Q: What chemical problem does this site pose?

A: The target, an inclusion body family protein from Anoxybacillus, presents helices and strands where greasy side chains lie among charged and polar ones. A binder must cover the former without stranding the latter away from water. All structures and effects here are computed, with outcomes taken from interface scores rather than experiment.

Q: The target sequence is: MSHSFEDIEKKIRTLEQELQAVNNLLSEMKKGGNVPSLQALAYFTYSFVLPINGRKKGTIVGNFIIRNIGSSSLENPVICLKIVPKECAVLTAKLGEHVAYDRRLNPLVMETWEYIDENAERTVEEKGEFWLKPAQIPHIEEGGQLAFSNFQIKLSFSDEPRTYKIYGFFYCKQLPQGIKSLNDIVIHG

The starting minibinder, 65 residues long, is: REITLTELLERIFEIFQRIADELVDDDDDDDAYVRLYRELYFEGNGLHFVLELSNGRVFTYRFNI

In silico complex, binder last:
């Protein structure tokens, strides 16, 4: 089912008015002098794809992105992706391998990711938590970013409706308590 | 109660998700794969949100903090 272009434009203008309201709140917060300094932000970008021949499976293709927005380097970065429920989802990503790609199309350096330690794979099985670190990136410079790119989560849906969630967390030396991603991945099956 | 900066940023992401949903509501009939790209970055005192959709449209919003 598609919408007319005019209907979509009207809805987007309404949402842009909501964005302006948020901008006004940010301006008032700044005038009050109470804007806390944020050190980092974390968030997902993703798409969800269903196979045409069935509704029992689905694939999330995504990235988990961390941006350093503070005034200092963020050292020894670690992420955690938590999948709930853990039994119905499989995370697929190329860990410890480089995937060659055309630098002319994407000049960024490829990130290689690995489990944080020998216990991390057991934690996946027991808690649905994927604890990962970049293999060759020891810090995120001021103004920089780090991404766990092109991961896939394959969902197997049961006959009963249920909600599948992926949470994201980022930790580093400067943020030992961690930060939660600004958004979650939420799929209703 | 007083809203935090993090809560405002979360609200911005929610609004962007609603925009994306309005623009790709045809995906159940046509394409088994739809790419959505959302980017959040800071430049000086500006917070930039960029939304790029599979149909090639790009939305860029800037907020001063």
């Amino acid at each position: 089912m598609s919408h007319s272009f005019e209907d979509i434009e009207k809805k987007i203008r309404t949402l842009e008015q909501e964005l302006q309201a948020v901008n006004n709140l940010l301006s008032e917060m700044k005038k009050g002098g109470n804007v806390p300094s944020l050190q980092a932000l974390a968030y997902f970008t993703y798409s969800f794809v269903l196979p045409i021949n069935g509704r029992k499976k689905g694939t999330i293709v995504g990235n988990f992105i961390i941006r350093n927005i503070g005034s200092s380097s963020l050292e020894n970065p670690v992420i955690c992706l938590k999948i709930v429920p853990k039994e119905c989802a499989v995370l697929t990503a190329k860990l410890g391998e480089h995937v060659a790609y055309d630098r002319r199309l994407n000049p960024l350096v490829m990130e290689t990711w690995e489990y944080i330690d020998e216990n991390a794979e057991r934690t996946v099985e027991e808690k649905g938590e994927f604890w990962l670190k970049p293999a060759q990136i020891p810090h995120i410079e001021e103004g920089g970013q780090l991404a766990f790119s092109n991961f896939q989560i394959k969902l197997s849906f049961s006959d009963e409706p249920r909600t599948y969630k992926i949470y994201g967390f980022f930790y580093c030396k400067q943020l030992p308590q961690g930060i939660k991603s600004l958004n979650d991945i939420v799929i209703h099956g | 109660r007083e809203i935090t900066l993090t809560e405002l940023l979360e609200r911005i992401f929610e609004i962007f998700q609603r925009i994306a949903d309005e623009l790709v509501d045809d995906d159940d009939d046509d394409d088994a794969y739809v790419r959505l790209y959302r980017e959040l970055y800071f430049e000086g005192n500006g917070l930039h949100f960029v939304l790029e959709l599979s149909n090639g449209r790009v939305f860029t919003y800037r907020f001063n903090i």

Each mutant is built on the best design so far, the reference, and compared with it. What do L9N and Y41I do?

A: The pair is predicted to be deleterious, so the start remains the reference. Binder Leu9, in the helix, turns polar, and Tyr41, in the first strand, loses its ring. Neither design has a reliable placement on the target, so contacts cannot explain the difference.

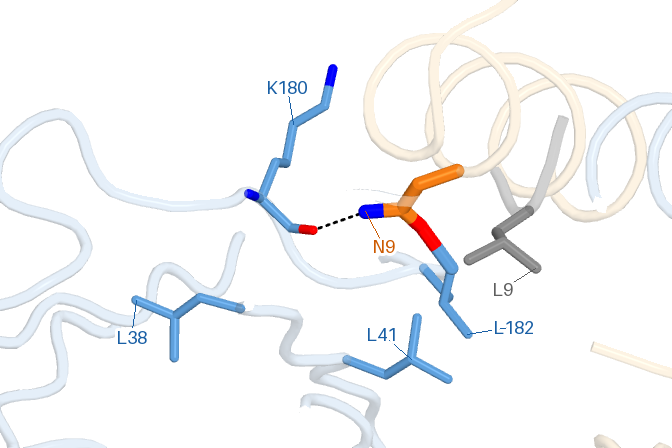
L9N near target Leu38, Leu41, Lys180 and Leu182, with the old side chain gray, the new one orange and target residues blue. The close-ups each come from a single predicted structure, whose polar contacts are dashed; the text goes by what most predictions agree on, which may be fewer bonds.

Q: And L40V, in the first strand?

A: It is expected to enhance affinity greatly and becomes the reference. The binder now takes a credible pose, with Val40 against target Tyr43 and Thr45. Valine is shorter than leucine and favors strands, which may help it sit on this sheet surface.

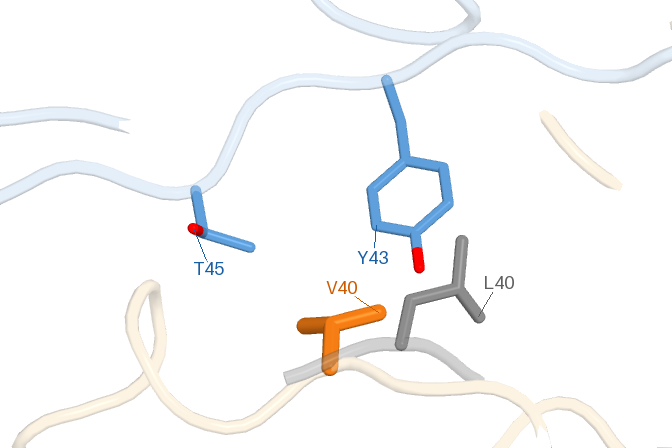
L40V by target Tyr43 and Thr45, with the old binder laid onto the new pose.

Q: What about D30Y, in the acidic loop?

A: It is predicted to be severely damaging and is dropped. Neither side chain holds a steady target contact, but the binder moves: its Asp31 loses a hydrogen bond to target Ser2, and its Ala32 leaves target Phe5 and Ile8. The ring may act indirectly, by reshaping the loop.

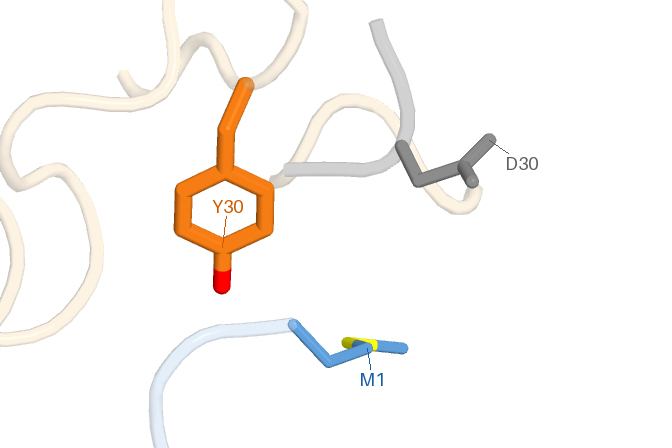
D30Y near target Met1, with the old binder laid onto the new pose.

Q: How do D27A and F42Q fare together?

A: This mutant is inferior by the score and is set aside. Binder loop position 27 has no lasting contact either way. In the first strand, Phe42 lies against target Leu41, Tyr43 and Arg67, whereas Gln42 only grazes Arg67 and Ile69. Lost nonpolar cover is a plausible cause, but the pose also shifts and neither change is isolated.

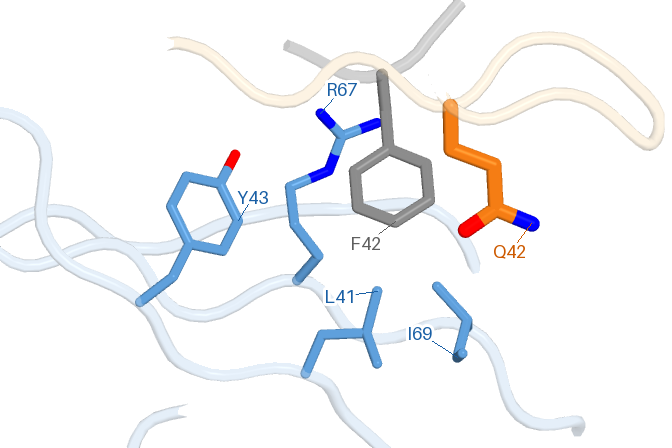
F42Q among target Leu41, Tyr43, Arg67 and Ile69.

Q: What does L8F do in the helix?

A: It is expected to reduce affinity sharply, so Leu8 stays. The binder's leucine nestles against target Val22, Leu25 and Leu26; with phenylalanine, no dependable pose emerges. Both are hydrophobic, so the broad, rigid ring is probably the wrong shape for this stretch of target helix.

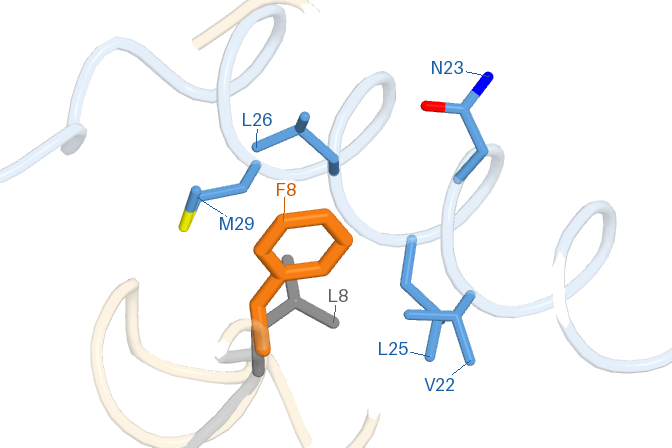
L8F beside target Val22, Asn23, Leu25, Leu26 and Met29.

Q: And F63Y, in the third strand?

A: The change is predicted to be strongly deleterious and is not kept. Binder Phe63 rests on target Leu19 and Asn23, while the tyrosine mutant has no trustworthy placement. The added hydroxyl may lack room or a hydrogen-bonding partner there.

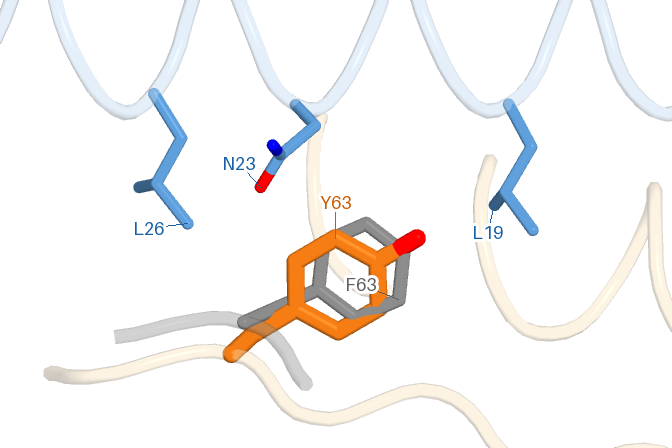
F63Y beside target Leu19, Asn23 and Leu26.

Q: What comes of D28Y with G44Q, both in loops?

A: Together they are predicted to be damaging, and the reference stands. Binder Asp28 hydrogen-bonds to target Ser2, and the backbone of binder Gly44 to target Arg67. Neither replacement keeps a steady contact, and the pose shifts. Glycine allows backbone angles that glutamine disfavors, but either change could be responsible.

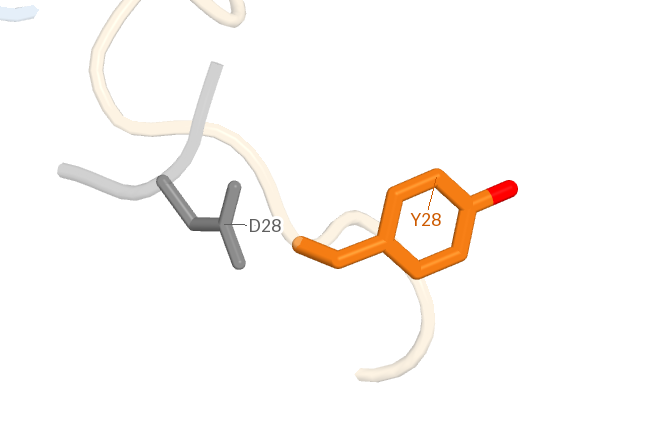
D28Y, with the old binder laid onto the new pose and no target residue close enough to draw.

Q: What about L5K and I12A in the helix?

A: This mutant is superior by the score, and both changes carry forward. Binder Leu5 touches target Met29 and Leu38; Lys5 lies along Leu26, Met29 and Gln39, and its backbone hydrogen-bonds to Gln39. Lysine's long stem can pack while its charge stays wet. Binder Ile12 rests on target Val22, whereas Ala12 only brushes Val22 and Leu19. The binder resettles, its Thr6 gaining hydrogen bonds to target Gln39 and Ala40, but the credit cannot be divided.

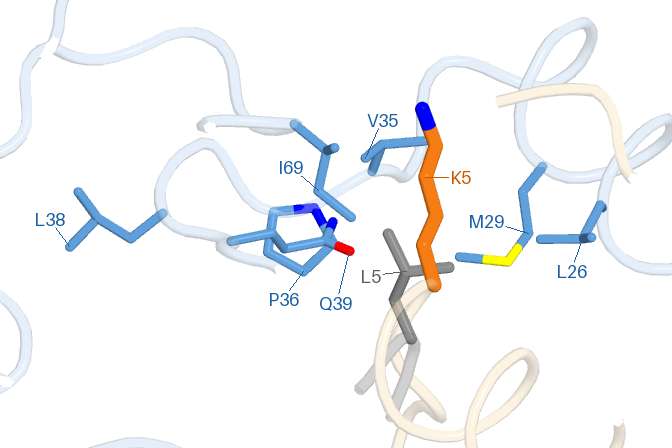
L5K near target Leu26, Met29, Val35, Leu38 and Gln39.

Q: How does the first strand take Y37F with F42Q?

A: The combination is expected to reduce affinity and is discarded. Binder Tyr37 has no steady contact, while Phe37 meets target Tyr46 through packing and a backbone hydrogen bond. Gln42, however, keeps only target Arg67, giving up Leu41 and Tyr43. That loss may outweigh the gain.

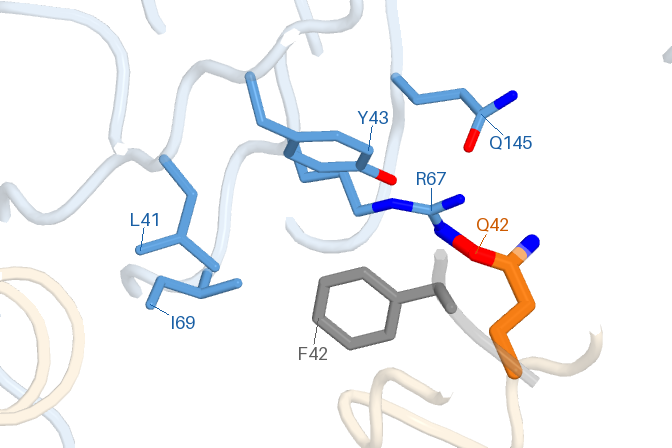
F42Q near target Leu41, Tyr43, Arg67, Ile69 and Gln145.

Q: And F59Y, in the third strand?

A: It is predicted to be neutral, so the reference keeps Phe59. Either ring only skims target Glu16, and the hydroxyl adds no evident interaction. Presumably it can remain in water at little cost.

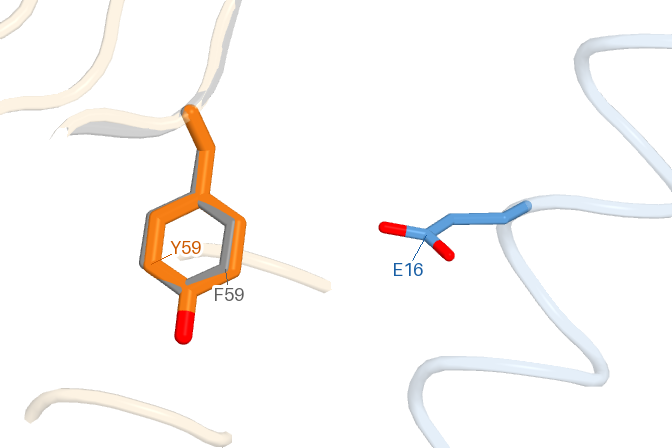
F59Y next to target Glu16.

Q: What does I15S do in the helix?

A: It is predicted to be beneficial and joins the reference. Binder Ile15 contacts target Leu15, Glu18 and Leu19; Ser15 touches only Glu18, but hydrogen-bonds to it. A hydroxyl suits a carboxylate better than a hydrocarbon does. The smaller residue may also let its neighbors approach, since binder Ala12 now packs against target Val22, and binder Phe16 against target Leu15, although some other contacts lapse.

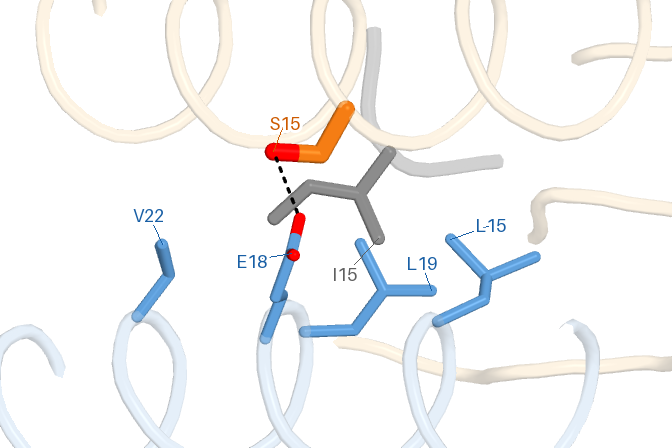
I15S beside target Leu15, Glu18, Leu19 and Val22.

Q: What follows from I19F with N55V?

A: The mutant is far inferior by the score, and neither change is retained. In the binder's helix, Ile19 meets target Lys11, Thr14 and Leu15; Phe19 trades Thr14 for Ile12. Binder loop residue Asn55 grazes target Ile8, while Val55 has no stable contact. The pose shifts, and binder Lys5 loses target Met29 and Gln39. The ring might lever the helix away, though its effect is not isolated.

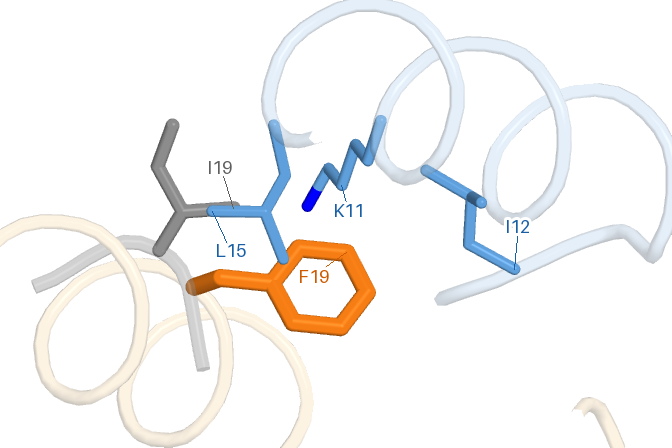
I19F by target Lys11, Ile12 and Leu15, with the old binder laid onto the new pose.

Q: What about Y37F paired with F63V?

A: The pair is predicted to be advantageous and forms the new reference. Binder position 37 has no steady contact before or after. Binder Phe63 by now spans target Leu19, Val22, Asn23 and Leu26, while Val63 keeps only Leu19. Elsewhere, binder Leu9 gains target Leu182 and binder Phe13 gains target Tyr43, while the bonds to target Gln39 disappear. Less bulk may let the helix reseat, but the local contacts do not explain the gain, and neither change can claim it alone.

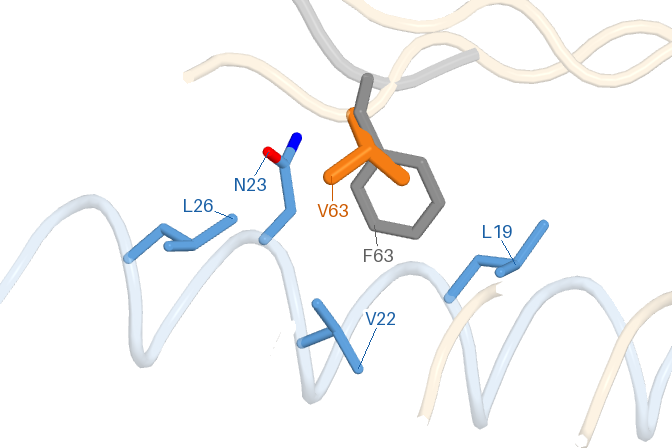
F63V near target Leu19, Val22, Asn23 and Leu26.

Q: And R38L with F42Q, in the first strand?

A: This is predicted to be deleterious, leaving the reference unchanged. Binder Arg38 just reaches target Tyr46, whereas Leu38 leans on Thr45. Gln42 again holds only target Arg67, here surrendering Leu41 and Ile69, and binder Gln17 loses its hydrogen bond to target Asn183. Each mutant carrying F42Q falls behind, which suggests the ring matters, though that change never appears alone.

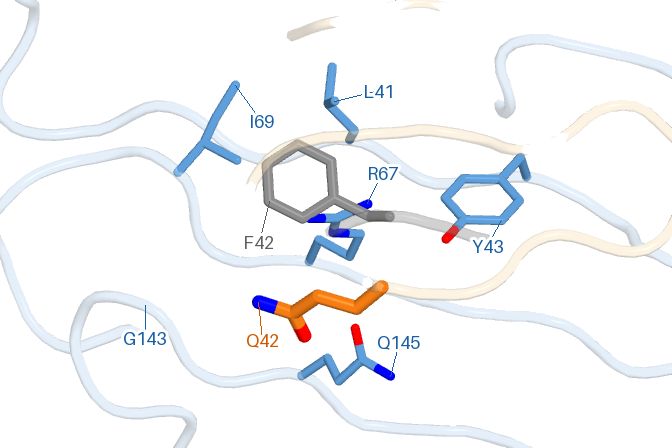
F42Q surrounded by target Leu41, Tyr43, Arg67, Ile69 and Gln145.

Q: What does I19L do in the helix?

A: It is expected to reduce affinity, so Ile19 stays. Like phenylalanine, leucine keeps target Lys11 and Leu15 but exchanges Thr14 for Ile12. Binder Glu22 gains a salt bridge with target Lys11, yet that does not compensate. The isomers are similarly greasy, so isoleucine's branch near the backbone probably gives the better fit.

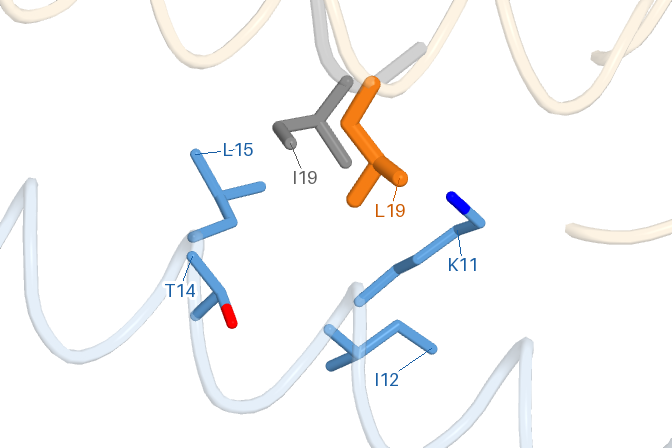
I19L among target Lys11, Ile12, Thr14 and Leu15.

Q: Which design is best overall?

A: The one carrying L5K, I12A, I15S, Y37F, L40V and F63V. It is far superior to the start by the score, and its interface is predicted with confidence.

Its sequence is: REITKTELLERAFESFQRIADELVDDDDDDDAYVRLFREVYFEGNGLHFVLELSNGRVFTYRVNI

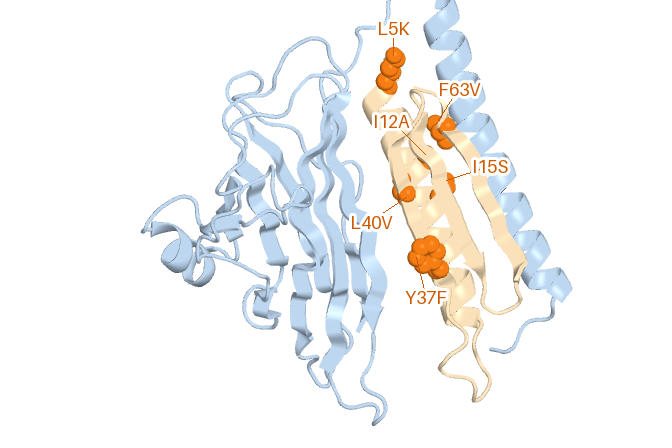
The final complex, with the target pale blue, the binder pale orange and side chains that differ from the start as orange spheres.

Q: What does this target want from a binder?

A: The predictions favor closely fitted hydrophobic side chains along the target's helical surface: binder Leu8 against target Leu25 and Leu26, and binder Ile19 against target Lys11, Thr14 and Leu15. On the target's strands, they favor compact Val40 at Tyr43, and probably the Phe42 ring over Leu41, Arg67 and Ile69. Target Glu18 suits a small hydrogen-bond donor at binder position 15. Lys5, Ala12, Phe37 and Val63 are supported only in their pairs.

The final model also has salt bridges from binder Arg18, Asp26 and Arg57 to target Glu18, Lys11 and Glu9, respectively, though no mutant tests them. The predictions disfavor a ring at binder position 8, leucine and probably phenylalanine at 19, tyrosine at 30 or 63, and probably glutamine at 42. Shape appears to matter here as much as greasiness.